The target was the TIR-like domain-containing protein ThsB of the bacterial Thoeris system.

Target sequence: MITKKRAFISFDIDHDEYVKKMLVGQAKFPDSPFEFKDNSVKEHLTGDWKEKVRRRMDNVDIVIVLCGTQTHTASGVAAELTIAKGKGKPYFLLTAYPDKSCTKPKSASTSDKAYKWTWDNLKKLIDGAR

Starting minibinder sequence: SEKRLKELVDIAIELLDLAVAGLTDPKAKKKLFELMDKYSDEVKEMIKIREEFKKHPTDNPQKKLIYQVMDFIFKNFN

All structures and effects on binding described here were inferred by computation, and none was measured.

The first mutant carried P61F, in the binder's helix 4, and its computed binding was about the same as that of the starting design. The proline had rested against the target's M22 and P98. With the much larger phenylalanine, the binder could not be placed reliably, so what the ring did there was uncertain. The starting design remained the running best.

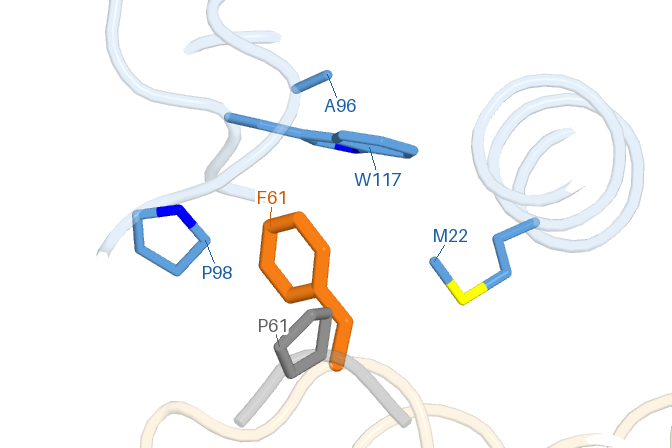
P61F is shown near target M22, A96, P98 and W117, with the old side chain in gray, the new one in orange and target residues in blue. The close-ups each come from a single predicted structure, whose polar contacts are dashed; a bond that most other predictions lack is treated as absent in the text.

With L16R and D17E together in helix 1, computed binding went down. Binder L16 had lain against the target's K28 and F29, while D17 had formed a salt bridge with K28. The mutant gave no dependable pose. An arginine beside that lysine may have been repelled, or the longer glutamate may have fitted the salt bridge poorly, but the two replacements could not be judged separately. Neither was kept.

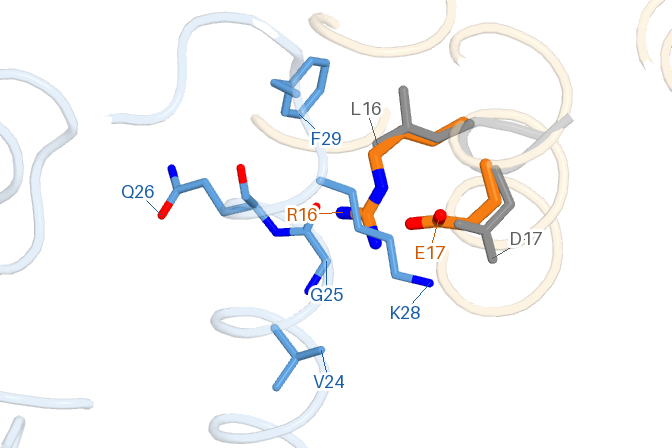
L16R and D17E are shown with target V24, G25, Q26, K28 and F29, the mutant overlaid on the earlier design's pose.

The mutant combining K6R in helix 1 with N60F in the loop before helix 4 outperformed the starting design in silico. Like the lysine, R6 lay against the target's Y18, and a backbone hydrogen bond now also linked the two. N60 had made no consistent contact, whereas F60 reached the target's D99, plausibly extending the interface with its broad ring. Both replacements were carried forward in the new running best.

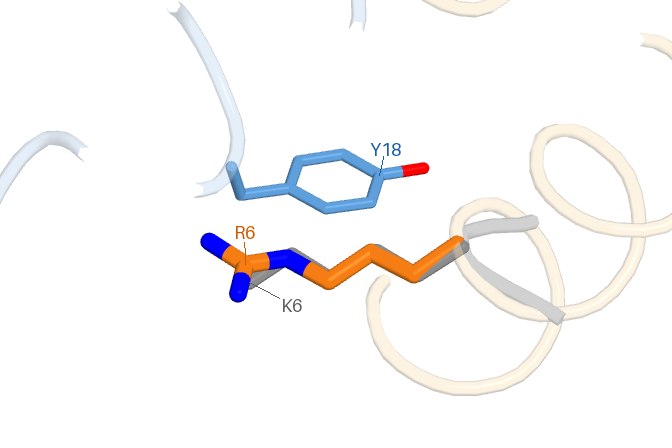
K6R is shown beside target Y18.

Pairing V20W in helix 1 with L65V in helix 4 sent computed binding down sharply. Binder V20 had only grazed the target's K28 and P30, while L65 had sat against the hydrophobic side chains of target M22 and F29. No reliable model of the mutant complex emerged. Tryptophan may have been too bulky for the rim of the site, or valine too short to fill the space the leucine left, and either or both could have caused the loss. The running best stayed as it was.

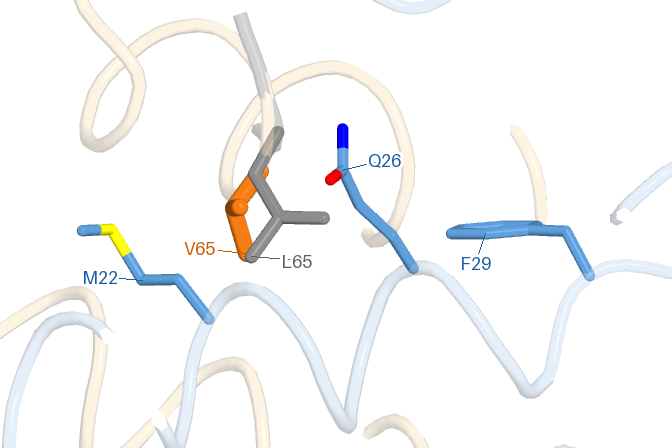
L65V is shown with target M22, Q26 and F29.

R6K restored the original lysine in helix 1 and left computed binding essentially level. Both the packing against target Y18 and the backbone hydrogen bond remained, so neither required arginine. Because this mutant differed from the start only by N60F, it pointed to the phenylalanine as the likely source of the earlier gain. The running best kept R6.

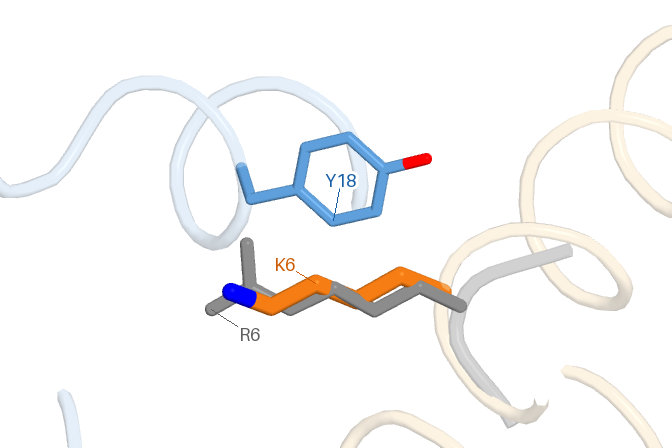
R6K is shown next to target Y18.

The mutant with D10S in helix 1 and L65I in helix 4 underperformed the running best in silico. Binder D10 had formed a salt bridge with the target's K21, and L65 had covered target M22 and F29. The new contacts were unknown because the mutant's placement was uncertain. An uncharged serine cannot make that salt bridge, which offered one explanation, although isoleucine branches closer to the backbone than leucine and could also have changed the fit. Both replacements were dropped.

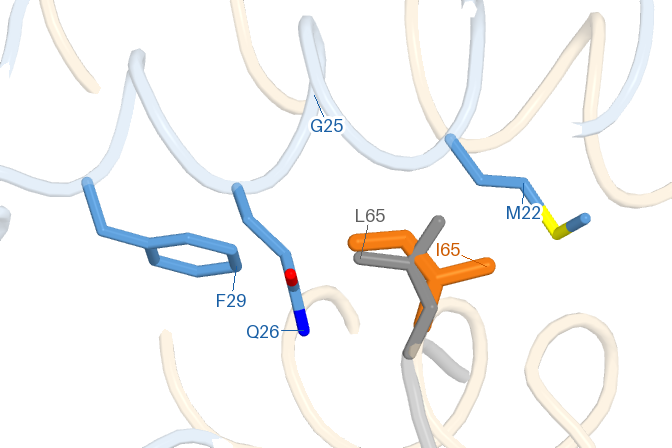
L65I is shown among target M22, G25, Q26 and F29.

D59L, in the loop before helix 4, made little difference to computed binding. The aspartate had leaned on the target's P98, and the leucine found no lasting contact with the target. At this stage the contact with P98 seemed dispensable, and a hydrophobic side chain next to F60 brought no evident benefit. D59 stayed in the running best.

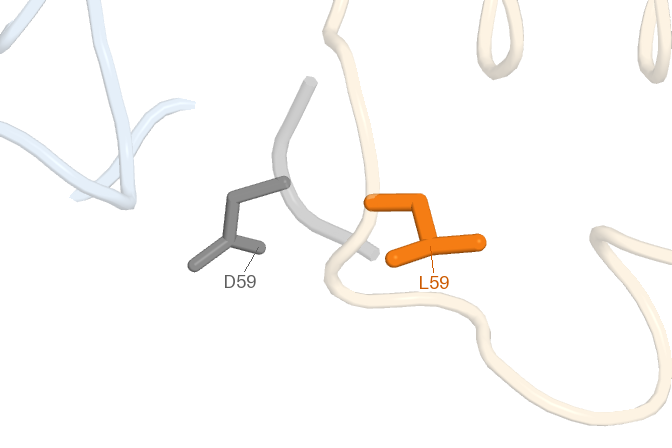
D59L is shown with the old binder overlaid on the new pose and no target residue near enough to be drawn.

With L5E in helix 1, computed binding went up. The leucine had only brushed the target's Y18, and the glutamate did the same, so the contacts at this position did not explain the gain. One possibility was that added negative charge suited a site bordered by several target lysines, since electrostatic attraction does not need direct contact. This mutant became the running best.

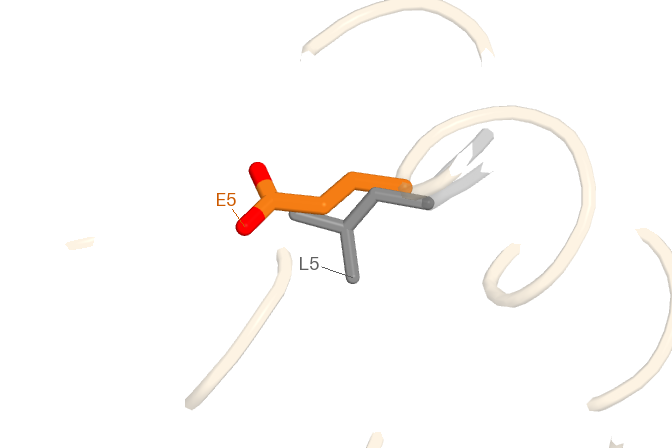
L5E is shown with no target residue within drawing distance.

The loop replacement D59N underperformed in silico. In the current running best, D59 both lay against the target's P98 and formed a salt bridge with its K116. Asparagine, similar in size but neutral, lost the salt bridge and kept only a faint touch on P98. Other contacts also disappeared: binder V9 with target M22, binder F60 with target P98, and binder P61 with target W117. The charge had probably helped hold the loop against the target. That reading also fitted the harmless D59L, which had been made in a design without this salt bridge. The aspartate was retained.

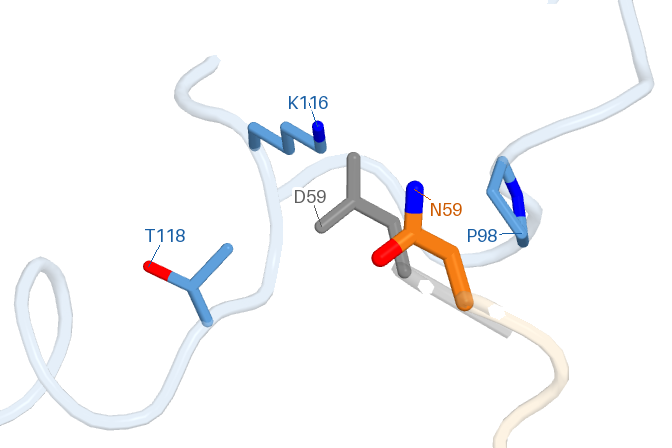
D59N is shown with target P98, K116 and T118.

Q62N, which shortened a helix 4 side chain by one methylene group, took computed binding far down. The glutamine had made only glancing contact with the target's M22, and the asparagine actually packed against it more fully, so the contacts did not account for the loss. Asparagine is generally less favorable within a helix than glutamine, and it may have disturbed the local structure. The running best kept Q62.

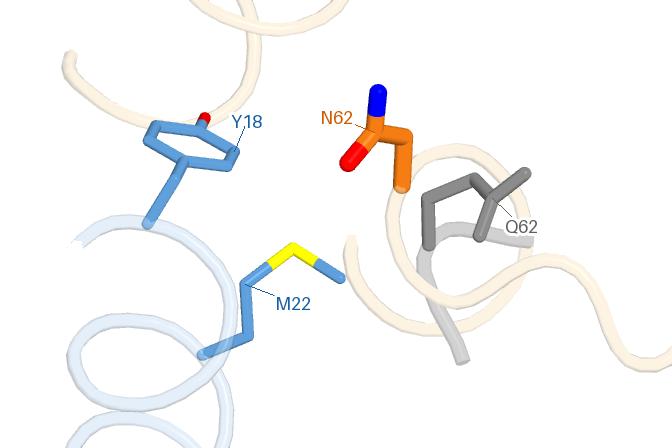
Q62N is shown near target Y18 and M22.

A mutant carrying E5M in helix 1 and P61F in helix 4 underperformed by a wide margin in silico. M5 skimmed the target's Y18, as the glutamate had. Binder P61 had nestled among target M22, P98 and W117, whereas F61 kept M22 and W117 but lost P98. Its neighbor F60 came away from target P98 and D99, and binder V9 from target M22, although binder V20 gained contact with target P30. Trading the compact, rigid proline for a large ring may have shifted the loop, and removing E5 may have undone its earlier benefit. Since P61F alone had been neutral in the starting design, the loss could not be assigned to it with confidence. Neither replacement was carried forward.

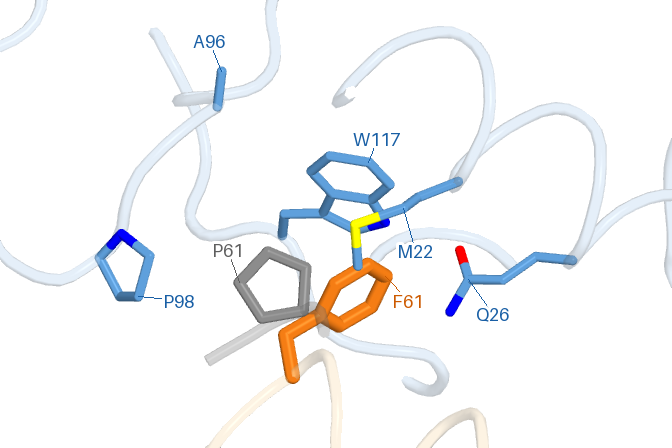
P61F is shown with target M22, Q26, A96, P98 and W117.

K64E, a charge reversal in helix 4, sent computed binding up sharply. The lysine had scarcely reached the target's Q26 and W119. The glutamate settled against target T118 and W119 and formed a hydrogen bond to the backbone of W119. Binder Q68 also came into contact with W119, and binder E2 formed a salt bridge with target K100, while binder P61 lost its contact with target M22. A carboxylate can accept a hydrogen bond from a backbone amide, which a charged lysine side chain cannot do, and this probably anchored helix 4 more firmly. The mutant became the running best.

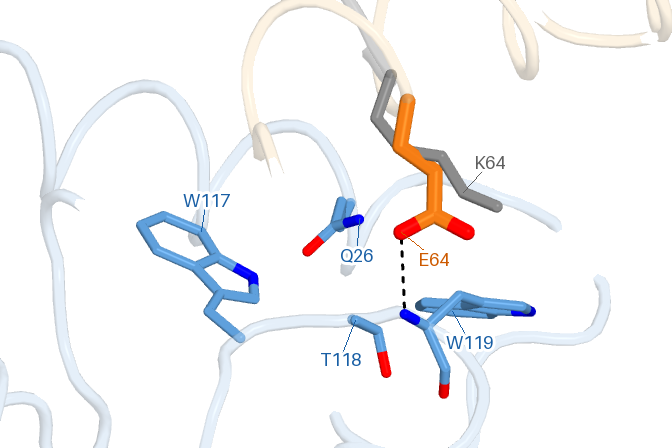
K64E is shown with target Q26, W117, T118 and W119.

Computed binding went down with V9M, in helix 1. Valine and methionine both lay against the target's Y18 and M22, so the contacts gave no clear reason. The longer, more flexible side chain reached no new partner and may have been harder to accommodate in these surroundings. V9 was kept.

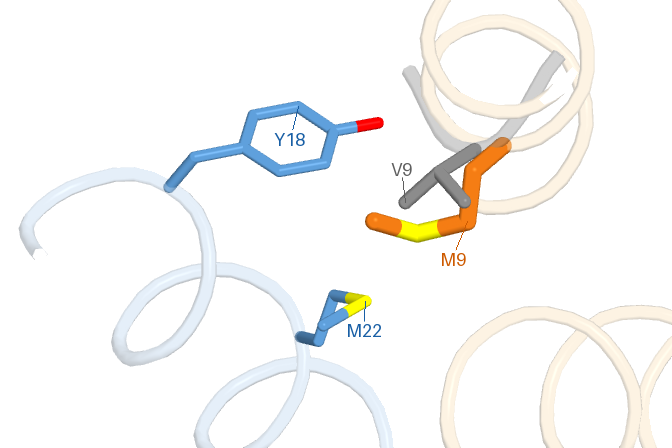
V9M is shown beside target Y18 and M22.

The helix 1 double mutant R6L and I13Q underperformed the running best in silico. L6 preserved both the packing and the backbone hydrogen bond with target Y18. Binder I13 had rested on the target's K21, but Q13 made only light contact with K21, M22 and G25. The salt bridges from binder E2 to target K100 and from binder D10 to target K21 were lost, as was the packing of binder D17 against target K28. Isoleucine may have supported the aliphatic stem of K21 and so positioned it for D10. That made I13Q the more suspect replacement, though it was not tested alone. Both were discarded.

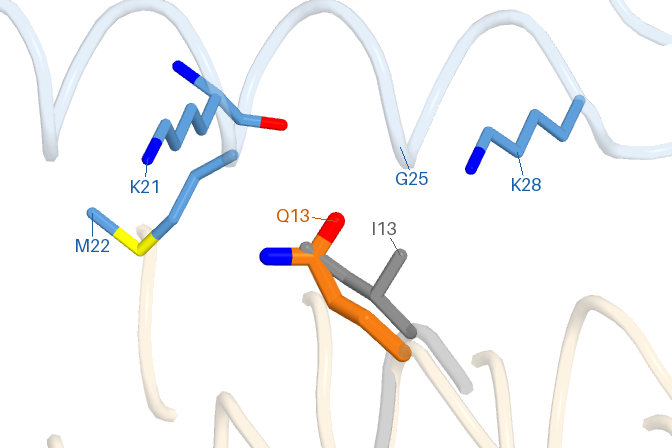
I13Q is shown with target K21, M22, G25 and K28.

When D17Q in helix 1 was combined with E64Y in helix 4, computed binding went down steeply. Q17 still lay against the target's K28 but no longer formed a salt bridge. Y64 still met target W119 but lost the hydrogen bond to its backbone and the contact with T118. Binder E2 also parted from target K100, and binder Q68 from W119, while binder V20 gained contact with target P30. Each replacement removed a carboxylate that had a specific partner, and the remaining packing apparently could not compensate. Their separate contributions were unknown, and the running best kept D17 and E64.

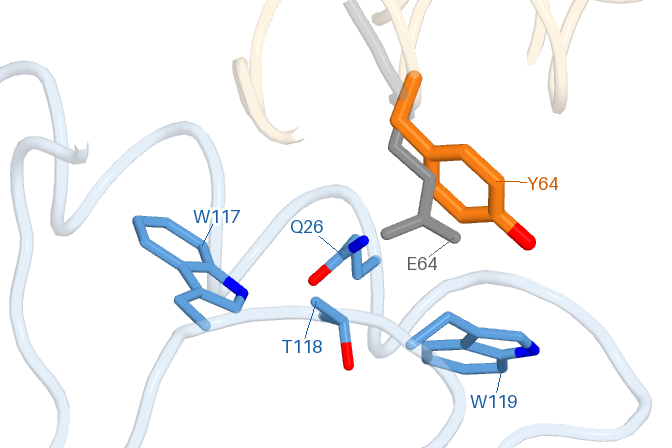
E64Y is shown near target Q26, W117, T118 and W119.

The mutant with V9M in helix 1 and L65I in helix 4 roughly matched the running best in silico. M9 again contacted the target's Y18 and M22, while I65 kept target M22 and exchanged F29 for Q26. Binder D10 gained a hydrogen bond to target Y18, and binder V20 moved against target P30, but binder E2 lost its salt bridge with target K100 and binder L16 its contact with target K28. Because V9M alone had been unfavorable, L65I appeared to offset it, perhaps by repacking around the M22 that both positions touched. This also hinted that D10S had caused the earlier loss with L65I, although that was a different background. The running best was unchanged.

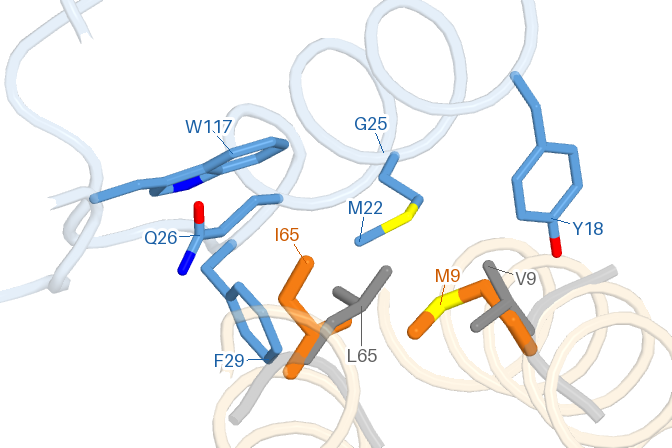
L65I and V9M are shown with target Y18, M22, G25, Q26, F29 and W117.

V20A, in helix 1, brought computed binding down. Both valine and alanine made only marginal contact with the target's K28 and P30, and the one interaction lost was the distant salt bridge between binder E2 and target K100. The local contacts therefore left the result unexplained. Taken with the double mutant containing V20W, it tentatively suggested that a medium-sized side chain suited this edge of the site. V20 was retained.

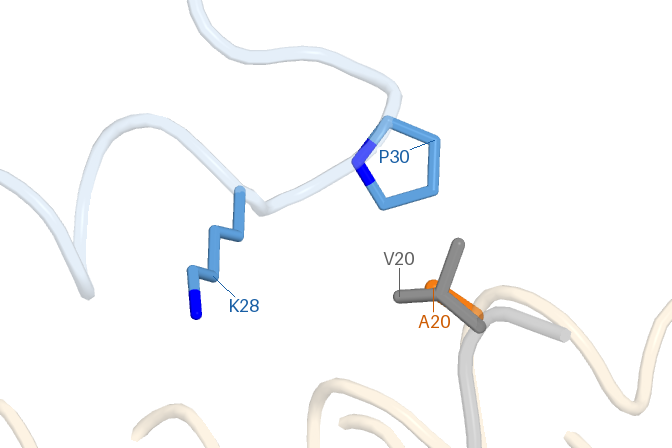
V20A is shown beside target K28 and P30.

The best design overall was the one reached with K64E. It carried L5E, K6R, N60F and K64E, far outperformed the starting design in silico, and had a confidently predicted interface.

Final minibinder sequence: SEKRERELVDIAIELLDLAVAGLTDPKAKKKLFELMDKYSDEVKEMIKIREEFKKHPTDFPQKELIYQVMDFIFKNFN

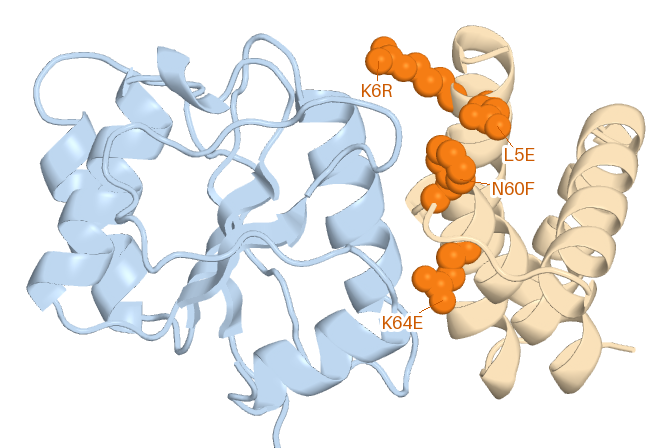
The whole final complex is shown with the target in pale blue, the binder in pale orange and the side chains that differ from the start as orange spheres.

For this target, the predictions favored a hydrophobic center bordered by acidic side chains. In the final model, binder V9 covered target Y18 and M22, binder I13 and L16 lay along target K21 and K28, and binder L16, L65, Q68 and F72 surrounded target F29. In and beside the binder's loop, an aromatic F60 met target P98 and D99, and a compact P61 met target P98 and W117. The clearest single gain came from glutamate at binder position 64, hydrogen bonded to the backbone of target W119. Binder E2, D10, D17 and D59 paired with target K100, K21, K28 and K116, respectively, and glutamate was favored at position 5 even without a charged partner. Position 6 accepted lysine or arginine about equally.

The predictions argued against neutralizing a carboxylate once it had a partner, shortening Q62 to asparagine, trimming V20 to alanine, or introducing V9M alone. They also disfavored mutants with a polar residue at binder position 13, a positive one at 16, tryptophan at 20 or valine at 65, though each of those cautions rested on a double mutant.